The target was a transcriptional regulator of the PadR-like family from Clostridium, or possibly one domain of it.

Target sequence: MSIKDFIPMSETAYYILLSLTEERHGYAVMQYVSKLTNERINLGPGTLYGTLSKLEKTDLVMITKQENKRKYYKITEQGEEVLEAEIQRIEELYTNGREVFSNGRK

Starting antibody Fv, with each chain numbered sequentially: VH: QVKLVQSGAEVKKPGASVKVSCKASGYSFLLYPIAWVRQAPGQGLEWIGEIFPGRGITNYAQKFQGRATMTADTSTSTVYMELSSLRSEDTAVYYCARVMIFLGNLNVWGQGTTVTVSS VL: DIQMTQSPSSLSASVGDRVTITCQASQDISNYLNWYQQKPGKAPKLLIYYASNLRSGVPSRFSGSGSGTDYTFTISSLQPEDIATYYCQQGNSLPWTFGGGTKVEIK

Here is the predicted structure of the unmutated complex.
């Protein structure tokens, strides 16, 4: 699969992947995303673990260990490449939008 | 498809400078740092530093601070590493490699550039 | 700087043998430990990253394990094409540092 097959990411998948640039278990991901977004995004368990499962099956994250029924996750090489490409896509969106607003007084 | 192609071998005298190039293709040049690693004959690998091409941010190992200078040309997808005040101990193969930031590894390597410093 | 102590510096083994190489960091590197293979005249090649994760296309006879300061690289059944020097590398803290290498030869 190429990087293009993973882009655009949903906002939920993006933030979950971003949180896994460090090794985390599931509820630590929920806490991190909530803190990073100033509580705008509060992941429920269903969305969280459904998304983690999809990211793992597509090799964007890996399970690094399992302790007492807690799975720990970390971004893979492919996951890092997809994350960086998605950030580049978002930068283009932002830049084009700001340019259009800057010219809007014509 | 991801490929790093380096400039050719160099022979220099002590006190001179050398500038090695590394041309990237097959990936988004601005998204990944490129590191430089050298290997003296019969010796191990030594990290020199890295450059983030999009912003020109550099990090150098203390040993090379002040002697190594890394730059990027985004129009040609090329990074450069210049090493000044060369000594015989700088004789090595110099590699560029693509950095994976969150995994802390070098996942694609250039073919290497031999730099020989002799009188 | 984090020192990486790699053992042994060389080894000689027969085809089919299990080969084990160890790497000890001077401080906790939190699984940011990578293993490279370098064949003569060639650039290093990343085999294993984040202590235990095999890169796509790397034969399953290669494996990595460990945590904290102590890491292990294993070839379960040595093959003739595995003649190379192997390096560990920590990616936890700049400057990134490498082990001294292990030259693997066939008896």
């Amino acid at each position: 699969m190429s990087i293009k097959d993973f882009i655009p990411m949903s906002e939920t998948a993006y933030y979950i992947l971003l949180s896994l640039t460090e090794e985390r278990h599931g509820y630590a991901v929920m806490q991190y995303v909530s803190k990073l977004t100033n509580e705008r995004i509060n992941l429920g368990p269903g969305t969280l673990y459904g998304t983690l499962s999809k990211l793992e099956k597509t090799d964007l994250v890996m399970i690094t260990k399992q302790e007492n029924k807690r799975k720990y996750y970390k971004i893979t090489e492919q996951g890092e490449e997809v994350l960086e490409a998605e950030i580049q896509r978002i930068e283009e969106l932002y830049t084009n939008g700001r340019e259009v607003f800057s010219n809007g007084r014509k | 498809q991801v490929k790093l192609v380096q400039s050719g071998a160099e022979v220099k005298k002590p006190g001179a400078s050398v500038k090695v190039s590394c041309k990237a293709s097959g990936y988004s040049f601005l998204l990944y740092p490129i590191a430089w690693v050298r290997q003296a004959p019969g010796q191990g690998l030594e990290w020199i530093g890295e450059i983030f091409p999009g912003r020109g941010i550099t990090n150098y190992a203390q040993k090379f601070q002040g002697r190594a200078t890394m730059t990027a040309d985004t129009s040609t997808s090329t990074v450069y590493m210049e090493l000044s005040s060369l000594r015989s101990e700088d004789t090595a193969v110099y590699y560029c490699a693509r950095v994976m930031i969150f995994l802390g590894n070098l996942n694609v390597w250039g073919q290497g550039t031999t730099v020989t410093v002799s009188s | 700087d984090i020192q990486m102590t790699q053992s042994p510096s060389s080894l000689s083994a027969s085809v089919g043998d299990r080969v084990t190489i160890t790497c000890q960091a001077s401080q906790d590197i939190s699984n940011y430990l990578n293993w490279y293979q370098q064949k003569p005249g060639k650039a290093p090649k990343l085999l294993i990253y984040y202590a235990s994760n095999l890169r796509s296309g790397v034969p399953s006879r290669f494996s990595g394990s460990g945590s904290g300061t102590d890491y292990t690289f294993t070839i379960s059944s040595l093959q003739p094409e595995d003649i190379a020097t192997y390096y560990c590398q920590q990616g936890n803290s700049l400057p990134w540092t490498f082990g001294g290498g292990t030259k693997v030869e066939i008896k």

All structures and effects on binding described here were computed from predicted models of the interface, not measured.

## Mutant 1: H:Phe102

The substitution H:p.Phe102Ala removed an aromatic ring from CDR-H3 (H: and L: mark the antibody's heavy and light chains, and target residues have no prefix). H:Phe102 had rested against Thr21 and Glu80 and formed backbone hydrogen bonds with Lys74 and Glu80.

The mutant was predicted to bind about as well as the starting design, which remained the running best. Alanine preserved all these contacts. Nearby, H:Leu103 lost touch with Thr76 and H:Asn107 gained a hydrogen bond to Glu77. The position probably contributed mainly through its backbone, which needs no ring to form hydrogen bonds.

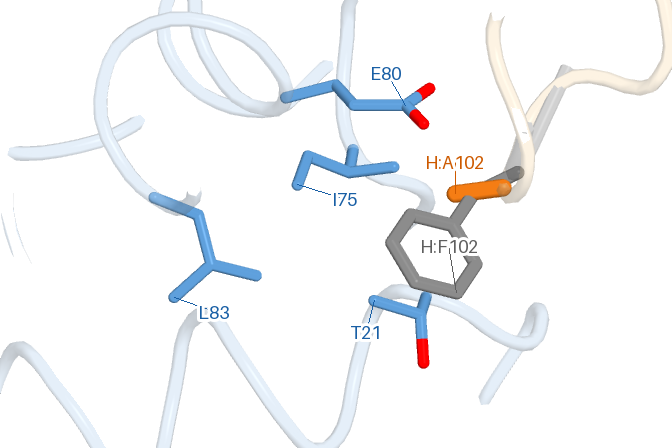
H:p.Phe102Ala with target Thr21, Ile75, Glu80 and Leu83, showing the old side chain in gray, the new one in orange and the target residues in blue. Only one of the repeated predictions is pictured each time, with dashes for its possible hydrogen bonds; the discussion ignores those that don't recur across predictions.

## Mutant 2: H:Met100 and H:Ile101

H:p.Met100Phe/p.Ile101Arg altered neighbouring residues of CDR-H3. The methionine had lain against Glu77 and Glu80, and the isoleucine had made a backbone hydrogen bond to Glu80.

This pair was predicted to bind worse and was discarded. H:Phe100 extended the packing to Glu81, while H:Arg101 kept the backbone bond but found no salt bridge. H:Phe102, however, lost its backbone bond to Glu80. One or both larger side chains may have nudged the loop out of position.

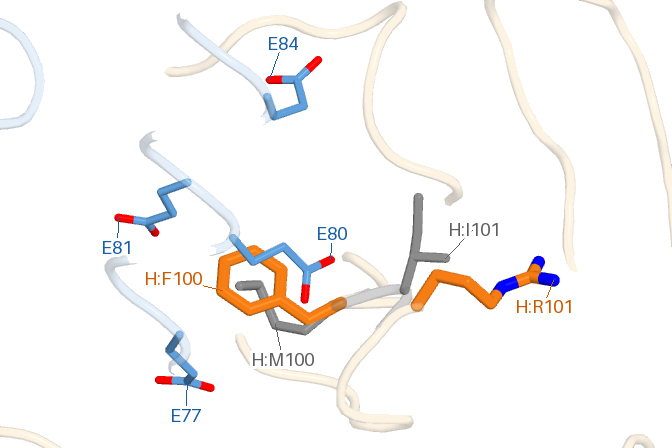
H:p.Met100Phe/p.Ile101Arg with target Glu77, Glu80, Glu81 and Glu84.

## Mutant 3: H:Tyr32

In CDR-H1, H:p.Tyr32His replaced a tyrosine that had leaned on Glu81 and Glu84.

The histidine variant was predicted to bind better and became the running best. H:His32 gave up Glu81 but stayed against Glu84 and now formed a hydrogen bond with it. A compact hydrogen-bond donor apparently suited this acidic stretch of helix better than a large ring that only packed there.

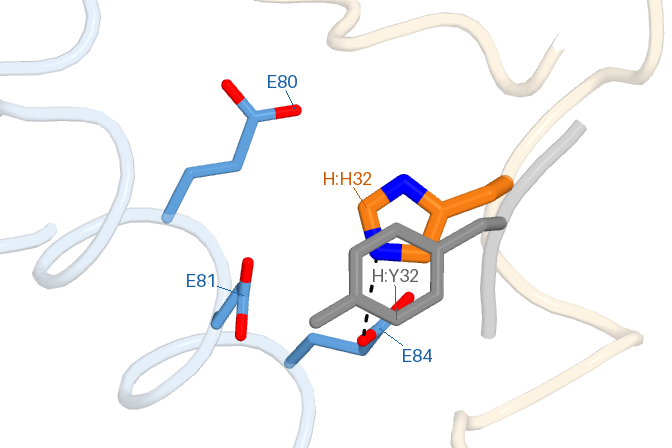
H:p.Tyr32His with target Glu80, Glu81 and Glu84.

## Mutant 4: H:Ser28 and L:Tyr49

H:p.Ser28Asn/L:p.Tyr49Leu changed both chains. In the running best, the CDR-H1 serine touched Glu84 and hydrogen-bonded to Gln88. The framework tyrosine lay against Glu77 and hydrogen-bonded to its backbone.

Predicted binding was worse, so neither substitution was retained. H:Asn28 only grazed Gln88, and L:Leu49, lacking a hydroxyl, kept the packing on Glu77 without the hydrogen bond. The loss of polar contacts was the likely cause, though the cost could not be divided between the sites.

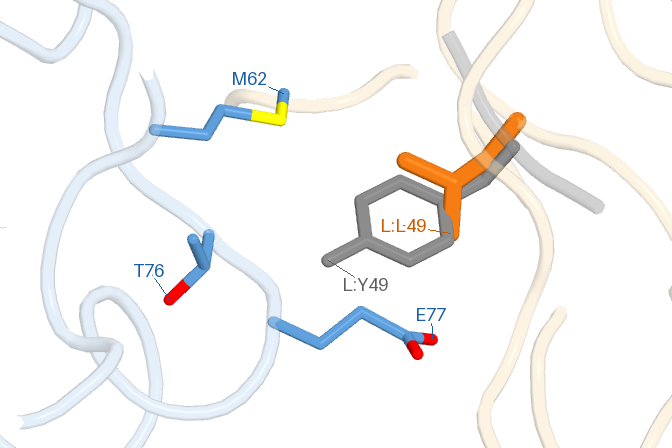
L:p.Tyr49Leu with target Met62, Thr76 and Glu77.

## Mutant 5: H:His32 and H:Asn105

H:p.His32Asn/p.Asn105Met combined changes in CDR-H1 and CDR-H3. The histidine had packed against and hydrogen-bonded to Glu84, whereas H:Asn105 had no stable contact with the target.

The mutant was predicted to bind better, and both substitutions passed into the running best. H:Asn32 retained the contacts with Glu84 and added a backbone hydrogen bond to it. H:Met105 settled against Glu77, and H:Arg98, already paired with Glu81, gained a salt bridge to Glu84. The smaller amide may have let the arginine approach, while methionine supplied extra packing, but neither change was tested alone.

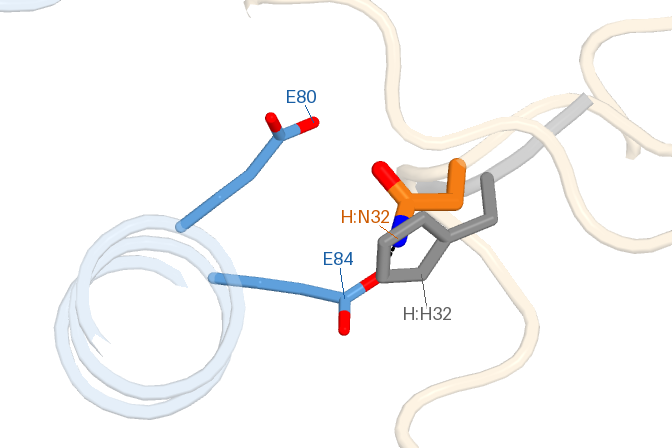
H:p.His32Asn with target Glu80 and Glu84.

## Mutant 6: L:Tyr50

L:p.Tyr50Arg exchanged a CDR-L2 tyrosine that had spread across Met62, Thr64 and Lys74 on the target's strands.

With arginine, the design was predicted to bind worse, and the tyrosine stayed. L:Arg50 formed a salt bridge with the loop residue Glu23 but abandoned the strand contacts. An exposed ion pair competes with water, and this one probably could not repay the loss of a flat ring covering a partly nonpolar patch.

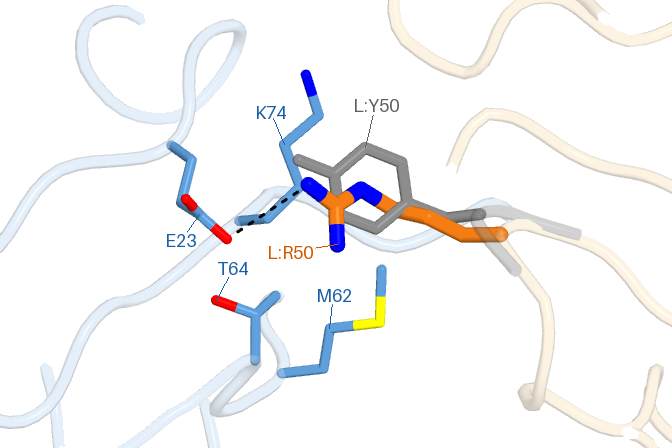
L:p.Tyr50Arg with target Glu23, Met62, Thr64 and Lys74.

## Mutant 7: H:Ile34 and H:Ile101

H:p.Ile34Val/p.Ile101Leu made conservative aliphatic exchanges. H:Ile34 in CDR-H1 had no persistent target contact, and H:Ile101 engaged Glu80 through its backbone.

Predicted binding was essentially unchanged, and the running best stood. H:Val34 remained clear of the target and H:Leu101 kept the backbone bond, although H:Ser28 slipped off Glu84. Neither exchanged side chain lay against the target, which plausibly explained the tolerance.

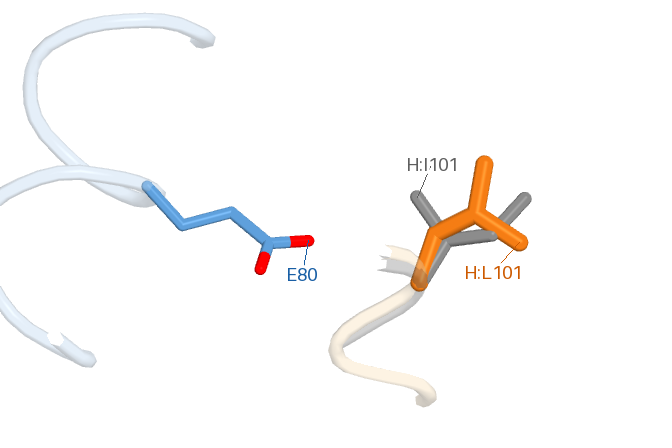
H:p.Ile101Leu with target Glu80.

## Mutant 8: H:Leu30

H:p.Leu30Ile moved the branch point of a CDR-H1 side chain that had made no lasting contact with the target.

The mutant was predicted to bind much like the running best and was not adopted. Isoleucine made no stable contact either, so the interface presumably had little means of distinguishing the isomers.

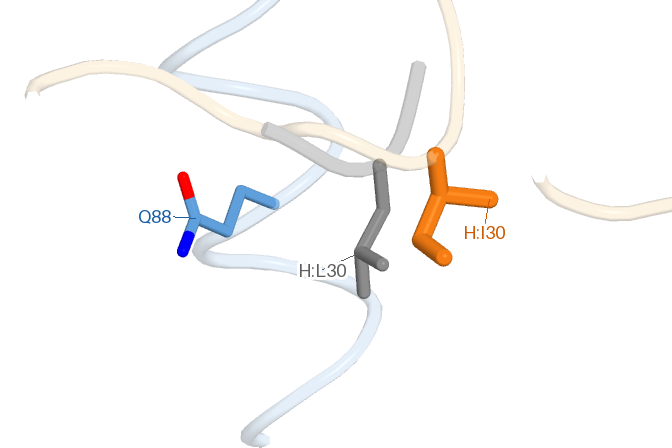
H:p.Leu30Ile with target Gln88.

## Mutant 9: H:Ile101 and H:Met105

H:p.Ile101Lys/p.Met105Asn introduced a positive charge and restored the original asparagine. H:Ile101 had supplied its backbone bond to Glu80, and H:Met105 had rested on Glu77.

No clear difference in binding was predicted, so the running best was kept. H:Lys101 made only the same backbone bond, H:Asn105 hydrogen-bonded to Glu77, and H:Arg98 lost its salt bridge to Glu84. Glu77 thus seemed to accept either packing or a polar partner here. This hinted that H:Asn32 mattered more than H:Met105 in mutant 5, although the lysine could have masked a loss.

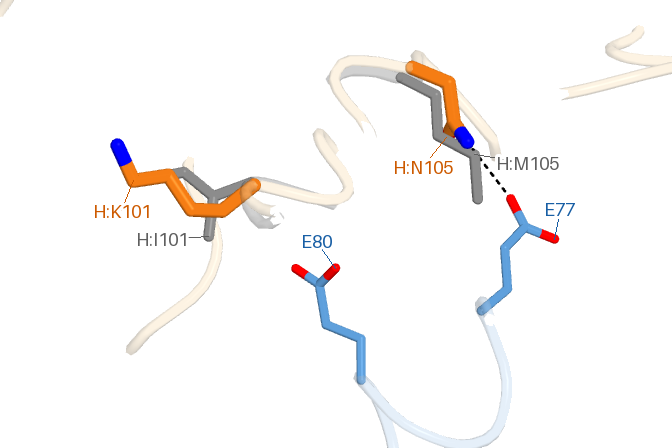
H:p.Ile101Lys/p.Met105Asn with target Glu77 and Glu80.

## Mutant 10: H:Arg98 and L:Arg55

H:p.Arg98Tyr/L:p.Arg55Lys replaced arginines in CDR-H3 and CDR-L2. H:Arg98 had formed salt bridges with Glu81 and Glu84, while L:Arg55 had both packed against and ion-paired with Glu77.

The combination was predicted to bind worse and was dropped. L:Lys55 reproduced the arginine's contacts, but H:Tyr98 offered only a hydrogen bond to Glu84. In addition, H:Asn32 lost a hydrogen bond to Glu84, and H:Leu103 left Thr76. Removing the positive charge beside Glu81 and Glu84 was the likelier cause, though it was not isolated.

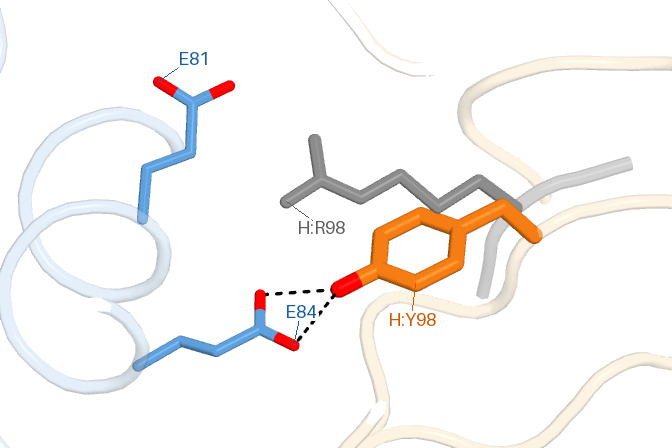
H:p.Arg98Tyr with target Glu81 and Glu84.

## Mutant 11: H:Ile101 and L:Tyr49

H:p.Ile101His/L:p.Tyr49Glu affected the backbone contact of H:Ile101 with Glu80, together with the tyrosine that packed on Glu77 and bonded to its backbone.

This mutant was predicted to bind far worse and was rejected. No reliable bound arrangement emerged, so new contacts could not be assigned. A carboxylate beside Glu77 would be expected to repel it, and mutant 4 had also suffered when this tyrosine was replaced. A contribution from the histidine could not be excluded.

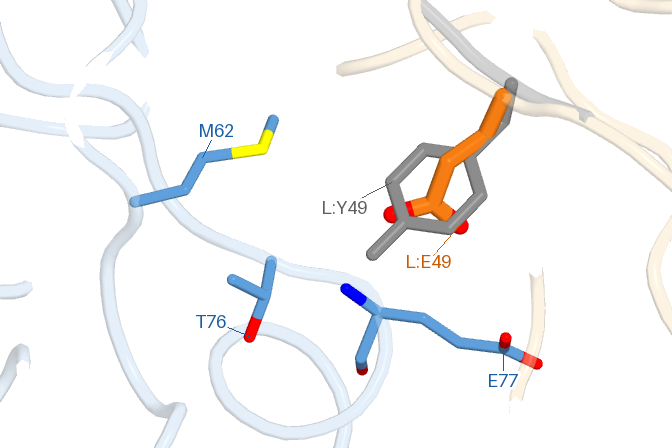
L:p.Tyr49Glu, superimposed on the earlier design's pose, with target Met62, Thr76 and Glu77.

## Mutant 12: L:Asn53

L:p.Asn53Met placed a nonpolar side chain at a CDR-L2 position where asparagine had touched Met62.

The change was predicted to be roughly neutral for binding and was not carried forward. L:Met53 packed on Met62 and reached nothing new, suggesting that greater hydrophobicity alone earned little at this site.

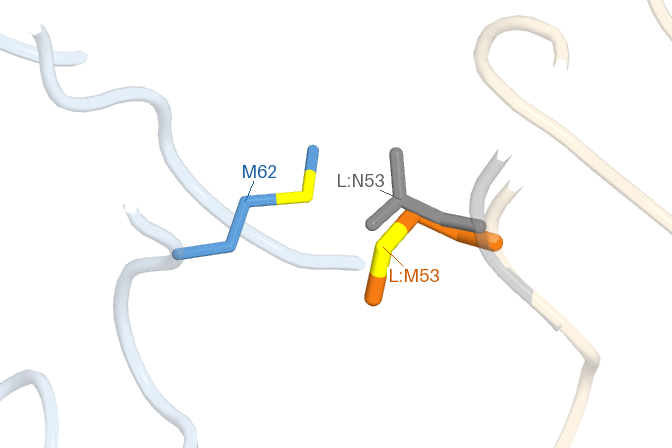
L:p.Asn53Met with target Met62.

## Mutant 13: H:Tyr27 and H:Met100

H:p.Tyr27Phe/p.Met100Glu removed a hydroxyl from CDR-H1 and added an acid to CDR-H3. The tyrosine had merely brushed Glu84, whereas the methionine lay among Glu77, Glu80 and Glu81 in the running best.

Far worse binding was predicted, and the running best held. The model could not place the antibody on the target with confidence. Although the substitutions were not separated, repulsion between H:Glu100 and the surrounding glutamates was the most plausible explanation. Methionine could cover their aliphatic stems without adding charge.

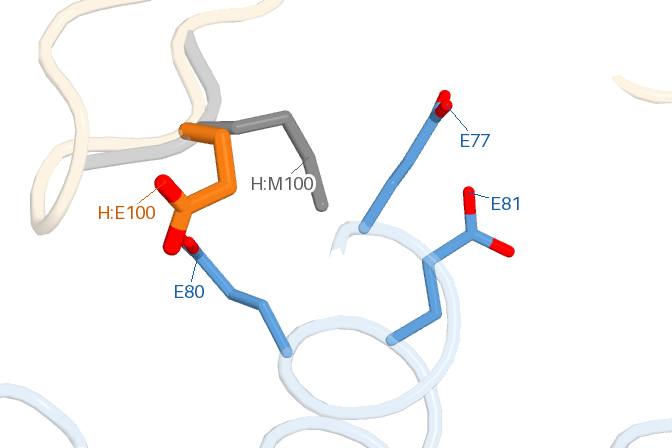
H:p.Met100Glu, overlaid on the earlier design's pose, with target Glu77, Glu80 and Glu81.

## Mutant 14: H:Phe102 and H:Leu103

H:p.Phe102Met/p.Leu103Val reshaped the middle of CDR-H3. The phenylalanine had packed on Thr21 and Glu80, with backbone bonds to Lys74 and Glu80, and the leucine had nestled against Lys74, Thr76 and Glu77.

Together they were predicted to bind far worse, and neither was kept. The resulting complex was too uncertain for its contacts to be read. Since alanine had been tolerated at H:102 in the starting design, suspicion fell on H:Val103, whose shorter, β-branched side chain might have lost packing or distorted the loop. The methionine, or the combination, could also have been responsible.

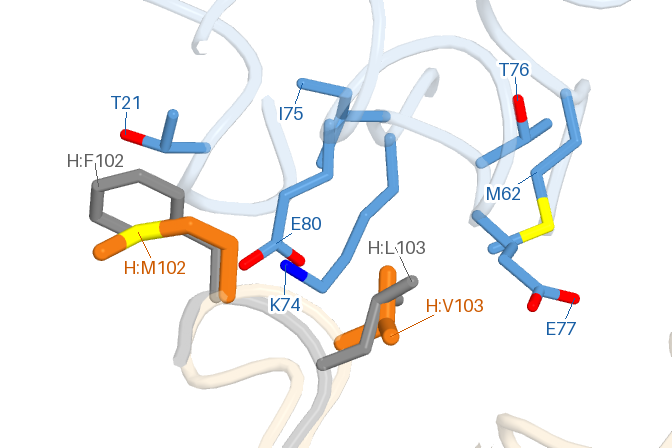
H:p.Phe102Met/p.Leu103Val with target Thr21, Met62, Lys74, Ile75, Thr76, Glu77 and Glu80.

## Mutant 15: H:Ser28 and L:Asn53

H:p.Ser28Ala/L:p.Asn53Thr changed the serine resting on Glu84 and the asparagine resting on Met62.

The mutant was predicted to bind on a par with the running best, which it did not replace. H:Ala28 shifted its packing to Gln88, and L:Thr53 stayed on Met62. The serine hydroxyl appeared dispensable in this background, which lent some support to a role for L:p.Tyr49Leu in the result of mutant 4.

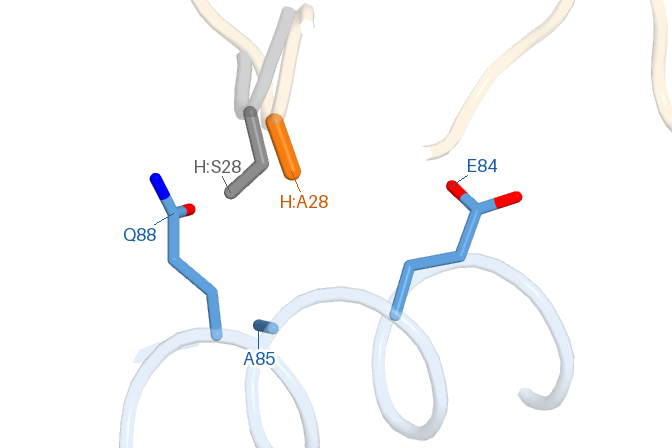
H:p.Ser28Ala with target Glu84, Ala85 and Gln88.

## The final design and the target's preferences

The best design overall was mutant 5, which differed from the start by H:p.Tyr32Asn/p.Asn105Met. It was predicted to bind far better than the starting antibody, with a confidently modelled interface.

Final sequence: VH: QVKLVQSGAEVKKPGASVKVSCKASGYSFLLNPIAWVRQAPGQGLEWIGEIFPGRGITNYAQKFQGRATMTADTSTSTVYMELSSLRSEDTAVYYCARVMIFLGMLNVWGQGTTVTVSS VL: DIQMTQSPSSLSASVGDRVTITCQASQDISNYLNWYQQKPGKAPKLLIYYASNLRSGVPSRFSGSGSGTDYTFTISSLQPEDIATYYCQQGNSLPWTFGGGTKVEIK

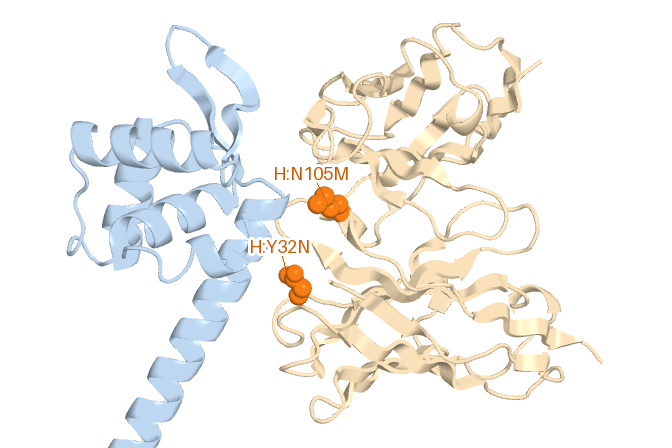
The whole final complex, with the target in pale blue, the antibody in pale orange and the side chains that differ from the start as orange spheres.

Along the acidic helix bearing Glu77, Glu80, Glu81 and Glu84, the predictions favored a compact hydrogen-bond donor at H:32, a positive charge at H:98 and a flexible, uncharged side chain at H:100. Around Glu77, they favored tyrosine at L:49 and leucine at H:103, and the salt bridge from L:55 formed with either arginine or lysine. Much of this rested on paired substitutions. On the strands, the predictions preferred the ring of L:Tyr50 over Met62, Thr64 and Lys74, where L:Tyr32 also hydrogen-bonded to Lys74.

H:101 and H:102 appeared to work chiefly through their backbones, and some substitutions were tolerated at each, as they were at H:28, H:30, H:34, H:105 and L:53. The predictions argued against acids facing the target's glutamates, against changes that unsettled the CDR-H3 backbone, and against trading broad aromatic packing for an exposed salt bridge.